# Mutational analysis of a nanobody against phosphoglycerate mutase

The target was a bacterial phosphoglycerate mutase with the sequence: MEQIILARHCQTDLLASGDSSTRRNDSPLSELGLKQAAQVSKFVNKFEYDAVFSSLFIRTIKTAEIINENKKPQFANINLSEYFAGDDGKGRESTTMGIARTMSFIYPMFDLYKSIVIVGHNAINSTILRSFLNMEFEEAEGYFKSVGQVLVLRRDWQKGDKVWHIEDKFTPDQE

The starting binder was a 113-residue nanobody: EVQLVESGGGVVQPGGSLRLSCVASRIDISKHFMAWYRQTPGNQRDWLATIQTSGKILYADSVKGRFTVSRDNAKNTVYLQMNSLRPEDTALYYCRDRRDSYWGQGTLVTVSS

The two are predicted to dock like this:
Amino acid sequence: MEQIILARHCQTDLLASGDSSTRRNDSPLSELGLKQAAQVSKFVNKFEYDAVFSSLFIRTIKTAEIINENKKPQFANINLSEYFAGDDGKGRESTTMGIARTMSFIYPMFDLYKSIVIVGHNAINSTILRSFLNMEFEEAEGYFKSVGQVLVLRRDWQKGDKVWHIEDKFTPDQE
Amino acid sequence: EVQLVESGGGVVQPGGSLRLSCVASRIDISKHFMAWYRQTPGNQRDWLATIQTSGKILYADSVKGRFTVSRDNAKNTVYLQMNSLRPEDTALYYCRDRRDSYWGQGTLVTVSS
Repeated sequence: MEQIILARHCQTDLLASGDSSTRRNDSPLSELGLKQAAQVSKFVNKFEYDAVFSSLFIRTIKTAEIINENKKPQFANINLSEYFAGDDGKGRESTTMGIARTMSFIYPMFDLYKSIVIVGHNAINSTILRSFLNMEFEEAEGYFKSVGQVLVLRRDWQKGDKVWHIEDKFTPDQE
Repeated sequence: EVQLVESGGGVVQPGGSLRLSCVASRIDISKHFMAWYRQTPGNQRDWLATIQTSGKILYADSVKGRFTVSRDNAKNTVYLQMNSLRPEDTALYYCRDRRDSYWGQGTLVTVSS
């Protein structure tokens, strides 16, 4: 695998309403979210990809569907879902658990695809980013603070070794 | 290994036109997304356009309506037709296979009054 296009889902009706329950609750993309997804799609389709993956949330599935203009294989996977926060911290997912489930998904893809799109969430995308680039969680989270943000990660030769780097990034209109 | 050779750069006055060529070897350009980029000193490479395997073309807003991408599959060559050139179009121009990380030497375009 030589490229990962890592995107956060676009704005939802819950986010547009100011509802803070979006981590546990799902909702459709808002009118602005659909416009953002079209902008994200234009950016992502500058690059070649072999498959498109999302979490099980409608907000990620719909964003991925709009991105997938070239009708590549598309799958939803529970291992790309946002961190489980739990009530009162009860059942809160650890960073170690998030790393384990995202790597259990991505690692087998290395032999299947040269380039994939992943449409996920802020915290889980930050975990994925850290797994390929050596950075602190707070720095990684900064790349996905806004809905619809995209990073393009590539692995190429640098001084006799293959290393991952940020090839490109995009932020759609927020208003 | 994939090799991409850019050519057709030169010195042109504002409002002029140039046609850049990218000759590929060891890949079939009809099976790959091909892209044009440019770079000014001290800056990152800027994406200009992508031609998809279907023939669909995406353009950056900065060049839309002035630049046109085409390809000749028989010559394994991608073209960038640049019209209505401006001083800010002065840069080193690159083509790239979107599946590969290889960058060629580029071709220099200078737009000077």

The site combined helical target residues K42, N45 and K46, strand residues R154 and E167, and loop residues including F47, E48, D50, K114, D156, Q158 and K159. The nanobody's CDR2 and adjoining framework met the helix, CDR1 lay against target F47 and E48, and CDR3 reached across to target R154. Numbering is sequential along each chain and follows no antibody scheme.

All structures and binding effects came from computation rather than measurement. Each round introduced one mutation into the incumbent, the best design up to that point.

## Round 1: R99->I

In silico, the R99->I variant's affinity declined relative to the starting design. This CDR3 arginine had formed salt bridges with target E48 and D50 and a backbone hydrogen bond to R154. Isoleucine cannot pair with acids, a likely cause, although the variant could not be placed reliably.

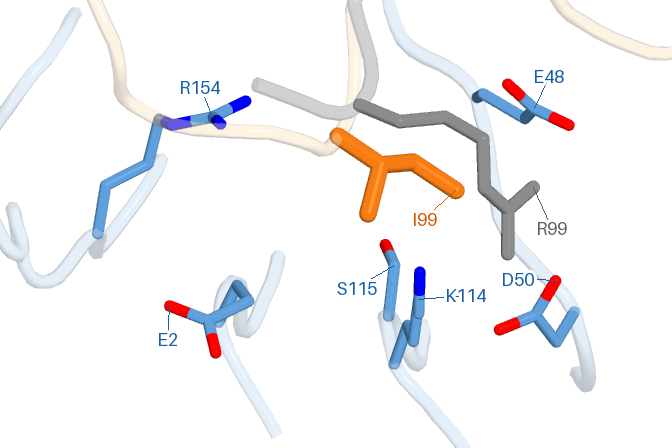
R99->I near target E48, D50 and R154, with the old side chain gray, the new one orange and target residues blue. Dashes in these pictures mark polar contacts in a single prediction; only those that persist from model to model count as bonds in the text.

## Round 2: R99->L

R99->L was predicted to give a worse binder, and its position on the target was uncertain. Leucine branches differently from isoleucine, so their shared outcome pointed to the loss of arginine more than to a particular hydrophobic shape.

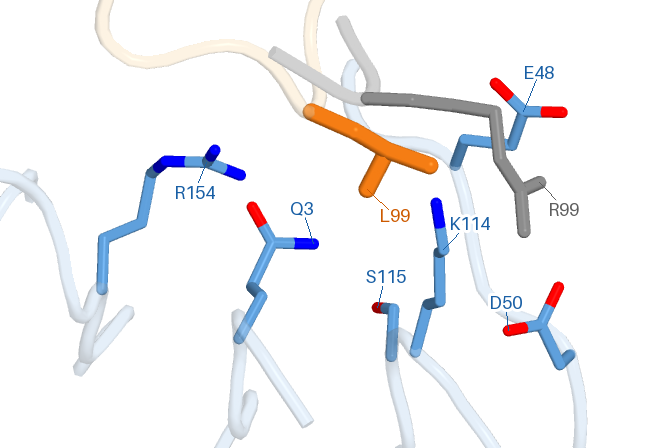
R99->L laid onto the earlier design's pose, near target E48, D50 and R154.

## Round 3: D100->Y

Predicted binding improved after D100->Y, and the variant became the incumbent. The CDR3 aspartate had only grazed target R154, whereas tyrosine rested against target K114 and Q158. Binder R98 also gained a salt bridge to target E167, and binder S101 a backbone hydrogen bond to target K159. Either the new contacts or the removal of a negative charge could have helped.

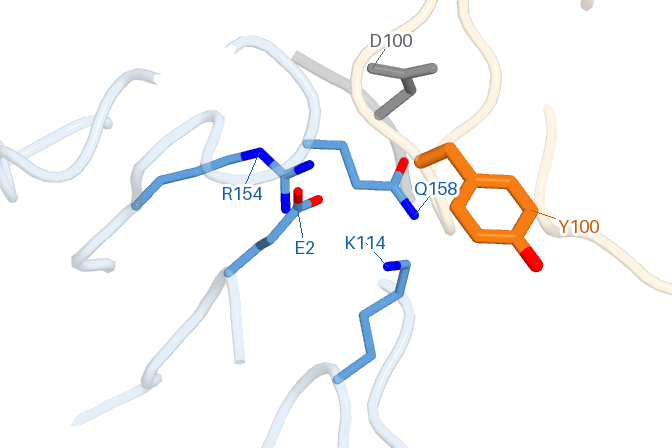
D100->Y with target K114, R154 and Q158.

## Round 4: F33->V

The computed verdict on F33->V was a severely impaired binder. In CDR1, the phenylalanine had lain against target F47 and E48, with a backbone hydrogen bond to E48. No dependable arrangement emerged with valine, which was probably too small to cover that surface.

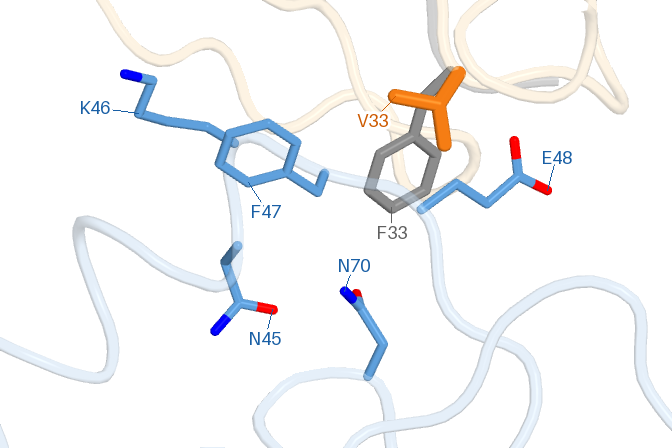
F33->V laid onto the earlier design's pose, beside target F47 and E48.

## Round 5: Y100->G

Carrying Y100->G, the modelled complex appeared about as stable as the incumbent, which was retained. Glycine merely brushed target R154 and Q158, and the links to target E167 and K159 gained in round 3 disappeared. Meanwhile, binder H32 gained a hydrogen bond to target E48, and binder Y102 settled against target Q158. The ring at position 100 therefore seemed dispensable.

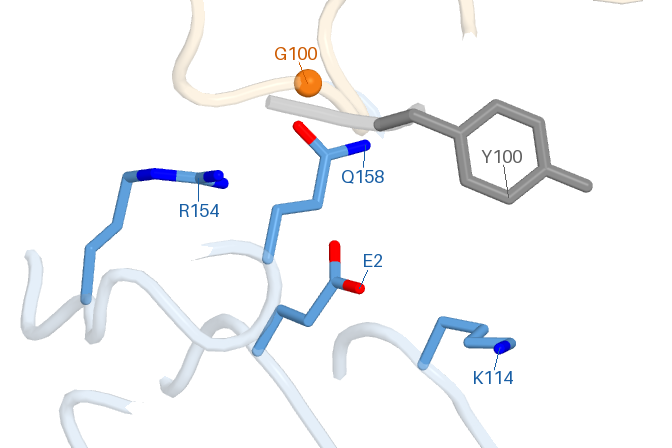
Y100->G with target K114, R154 and Q158.

## Round 6: F33->L

With F33->L, binding was expected to fall far below that of the incumbent. Leucine is larger than valine, yet it also yielded no trustworthy placement. Hydrophobicity alone thus seemed insufficient beside target F47 and E48, where a broad, flat aromatic ring probably fitted better.

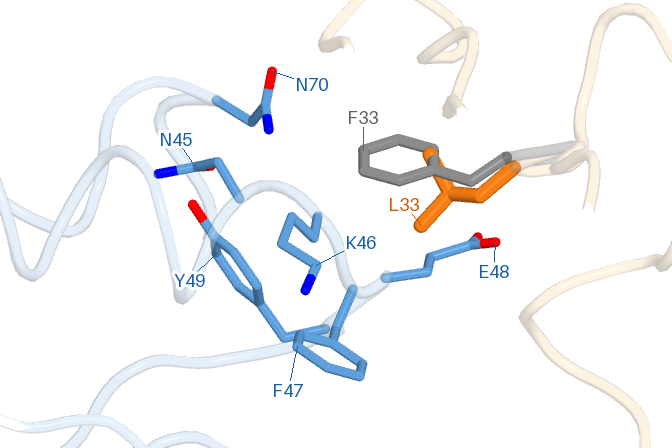
F33->L laid onto the earlier design's pose, beside target K46, F47 and E48.

## Round 7: S101->R

The computed affinity of the S101->R variant declined. The CDR3 serine had hydrogen-bonded to target R154 and D156 and, through the backbone, to K159. Arginine instead lay against target H165 and hydrogen-bonded to it. Binder Y100 lost contact with target K114, and binder R98 exchanged its salt bridge with target E167 for a bond to the backbone of target K46. The new contacts apparently did not compensate.

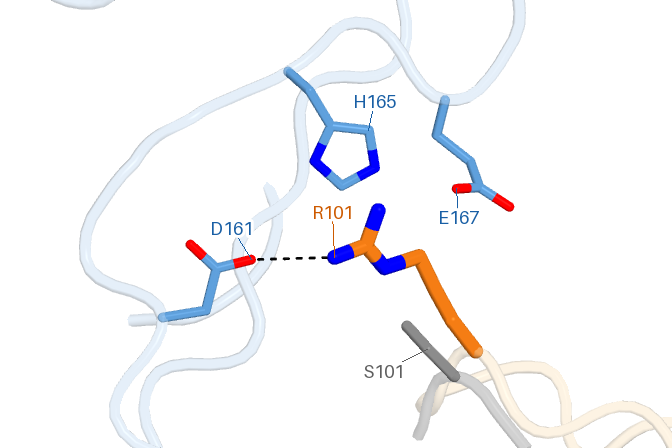
S101->R with target D161, H165 and E167, the old binder laid onto the new pose.

## Round 8: Y102->A

Y102->A was predicted to be roughly neutral and was not carried forward. This CDR3 tyrosine had only skimmed target Q158 and K159, and alanine kept a faint contact with K159, consistent with a peripheral role. Elsewhere, hydrogen bonds to target E48 and K46 appeared, while binder R98 and S101 lost their respective links to target E167 and K159.

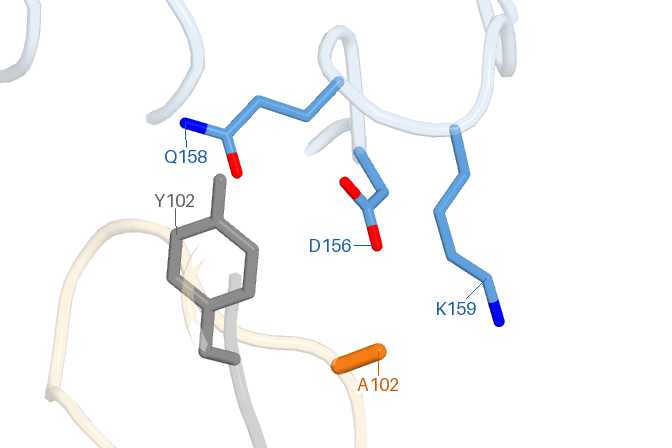
Y102->A with target D156, Q158 and K159.

## Round 9: S101->Y

Modelled binding deteriorated after S101->Y. Tyrosine kept the backbone bond to target K159, leaned against Q3 and R154, and hydrogen-bonded to Q3, but it lacked serine's bonds to R154 and D156. Binder R98 again traded target E167 for the backbone of target K46. Both large replacements had lost the D156 bond, suggesting that it mattered.

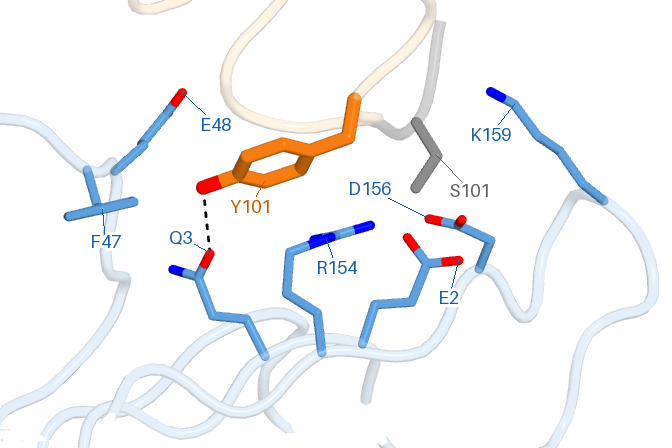
S101->Y with target Q3, R154, D156 and K159.

## Round 10: H32->K

For H32->K, the prediction was a greatly impaired binder with no well-defined binding geometry. The CDR1 histidine had made only marginal contact with target E48, so the contacts did not explain a loss this large.

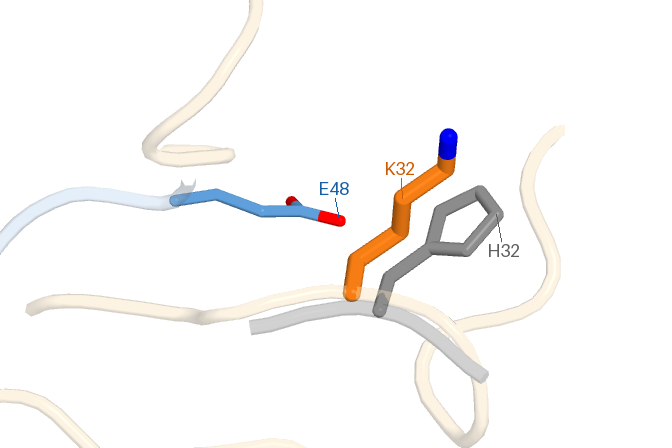
H32->K beside target E48.

## Round 11: Y100->H

The modelled complex carrying Y100->H appeared about as stable as the incumbent, so tyrosine stayed. Histidine made no persistent target contact. As with glycine, binder H32 gained a bond to target E48, and the round 3 links to target E167 and K159 were lost. Since three dissimilar residues performed alike, the earlier gain probably owed more to removing aspartate than to adding tyrosine.

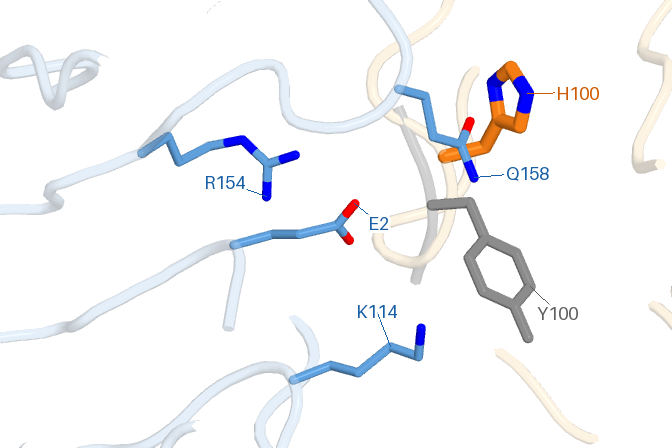
Y100->H with target K114, R154 and Q158.

## Round 12: S101->N

With S101->N, binding was expected to increase, and this variant became the incumbent. Asparagine preserved the bonds to target D156 and K159 and rested against R154 in place of hydrogen-bonding to it. Its short amide plausibly added surface while remaining a suitable donor for the aspartate. Binder R98 gained a hydrogen bond to target Q3 but also approached the positively charged target R154.

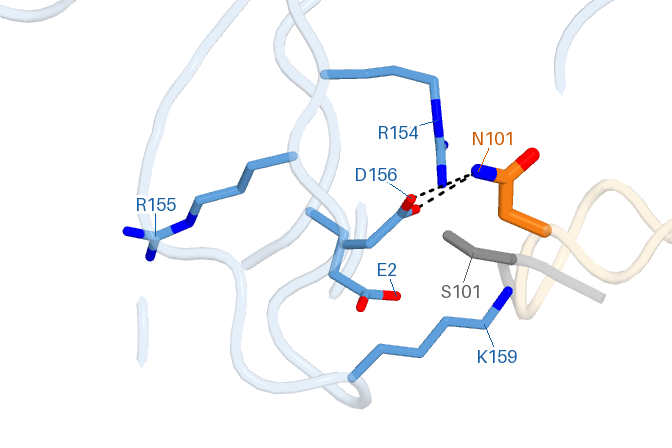
S101->N with target R154, D156 and K159.

## Round 13: R98->T

In silico, R98->T improved affinity over the incumbent and was carried forward. The CDR3 arginine had contacted target F47, hydrogen-bonded to Q3 and paired with E167, but it sat near the like charge of R154. Threonine gave up these contacts for a backbone hydrogen bond to R154. Backbone bonds also appeared between binder R99 and target R154, and between binder Y59 and target K42. Reduced repulsion may have let the loop seat more favorably.

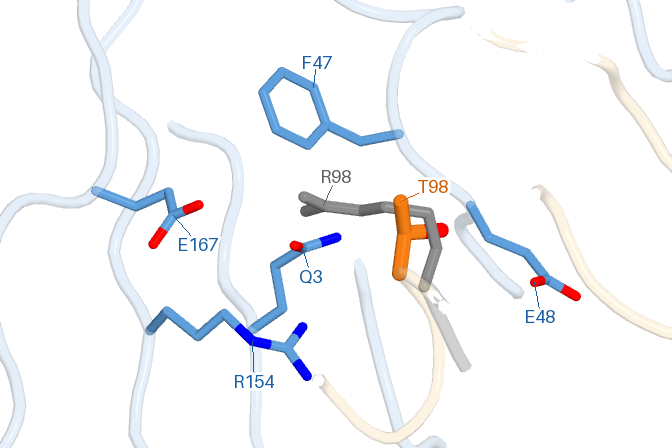
R98->T with target Q3, F47, R154 and E167.

## Round 14: R99->N

R99->N was predicted to give a far worse binder, with no reliable placement. Arginine had bridged target E48 and D50 while lying against K114. Asparagine is polar but short and neutral, so all three replacements at this position suggested a need for positive charge, reach or both.

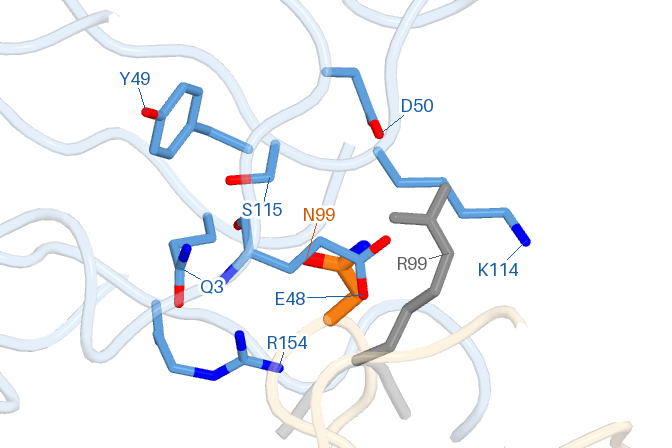
R99->N with target E48, D50, K114 and R154.

## Round 15: N101->T

Predicted binding deteriorated after N101->T. Threonine still lay against target R154 and D156 but lost the hydrogen bonds to D156 and K159. Contacts elsewhere with target K42, K114 and K159 also lapsed, and binder D97 neared the like charge of target E48, although binder H32 and T98 gained contacts. Small size and polarity apparently did not suffice without the D156 bond.

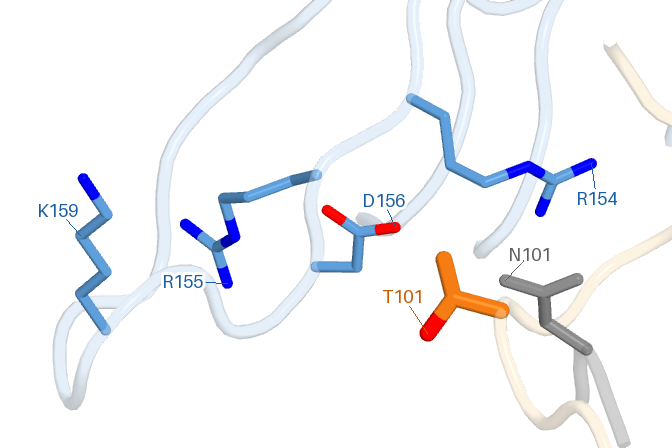
N101->T with target R154, D156 and K159.

## Round 16: R96->G

The computed verdict on R96->G was severe impairment. Despite lying near target R154, this CDR3 arginine had formed a salt bridge with target E167. Glycine made no lasting contact, and the nanobody shifted, losing contacts from binder T50 to target K46 and from binder Y59 and D61 to target K42. The arginine probably anchored the orientation, though glycine's flexibility may also have contributed.

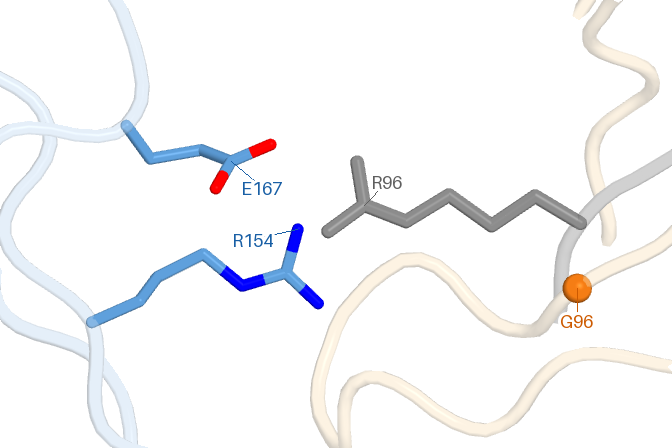
R96->G with target R154 and E167.

## Round 17: T50->Y

Carrying T50->Y, the modelled complex appeared far less stable than the incumbent. The CDR2 threonine had nestled against target K46 and hydrogen-bonded to its backbone. The variant had no convincing bound arrangement, plausibly because tyrosine was too bulky for so close an approach.

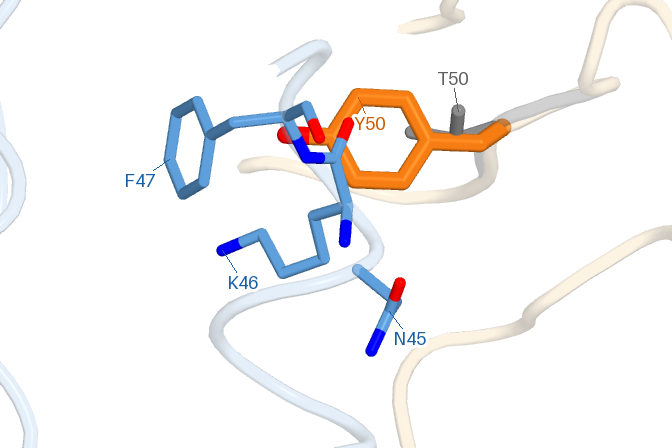
T50->Y laid onto the earlier design's pose, beside target N45, K46 and F47.

## The resulting design: R98->T/D100->Y/S101->N

The best design carried R98->T/D100->Y/S101->N and was predicted to bind far better than the start, with moderate confidence in its modelled interface.

Its sequence was: EVQLVESGGGVVQPGGSLRLSCVASRIDISKHFMAWYRQTPGNQRDWLATIQTSGKILYADSVKGRFTVSRDNAKNTVYLQMNSLRPEDTALYYCRDTRYNYWGQGTLVTVSS

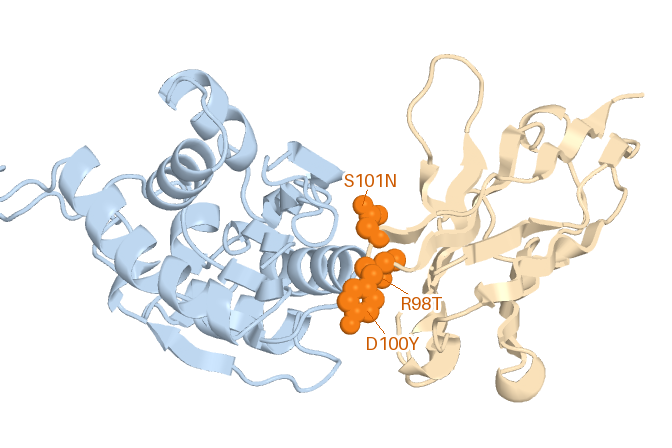
The whole final complex, with the target pale blue, the binder pale orange and the side chains of R98->T/D100->Y/S101->N as orange spheres.

Overall, the predictions favored an interface carried by an aromatic ring at binder position 33 against target F47 and E48, a compact hydrogen-bonding residue at binder 50 beside target K46, and arginines at binder 96 and 99 paired with target E167 and with E48 and D50, respectively. Near target R154, they favored a small neutral threonine at binder 98 and an asparagine at binder 101 able to bond with target D156. Binder positions 100 and 102 were more tolerant, although aspartate at 100 was disfavored. The binder changes to avoid, according to these predictions, were aliphatic residues at 33, lysine at 32, a bulky ring at 50, loss of either anchoring arginine, and side chains at 101 that gave up the hydrogen bond to target D156.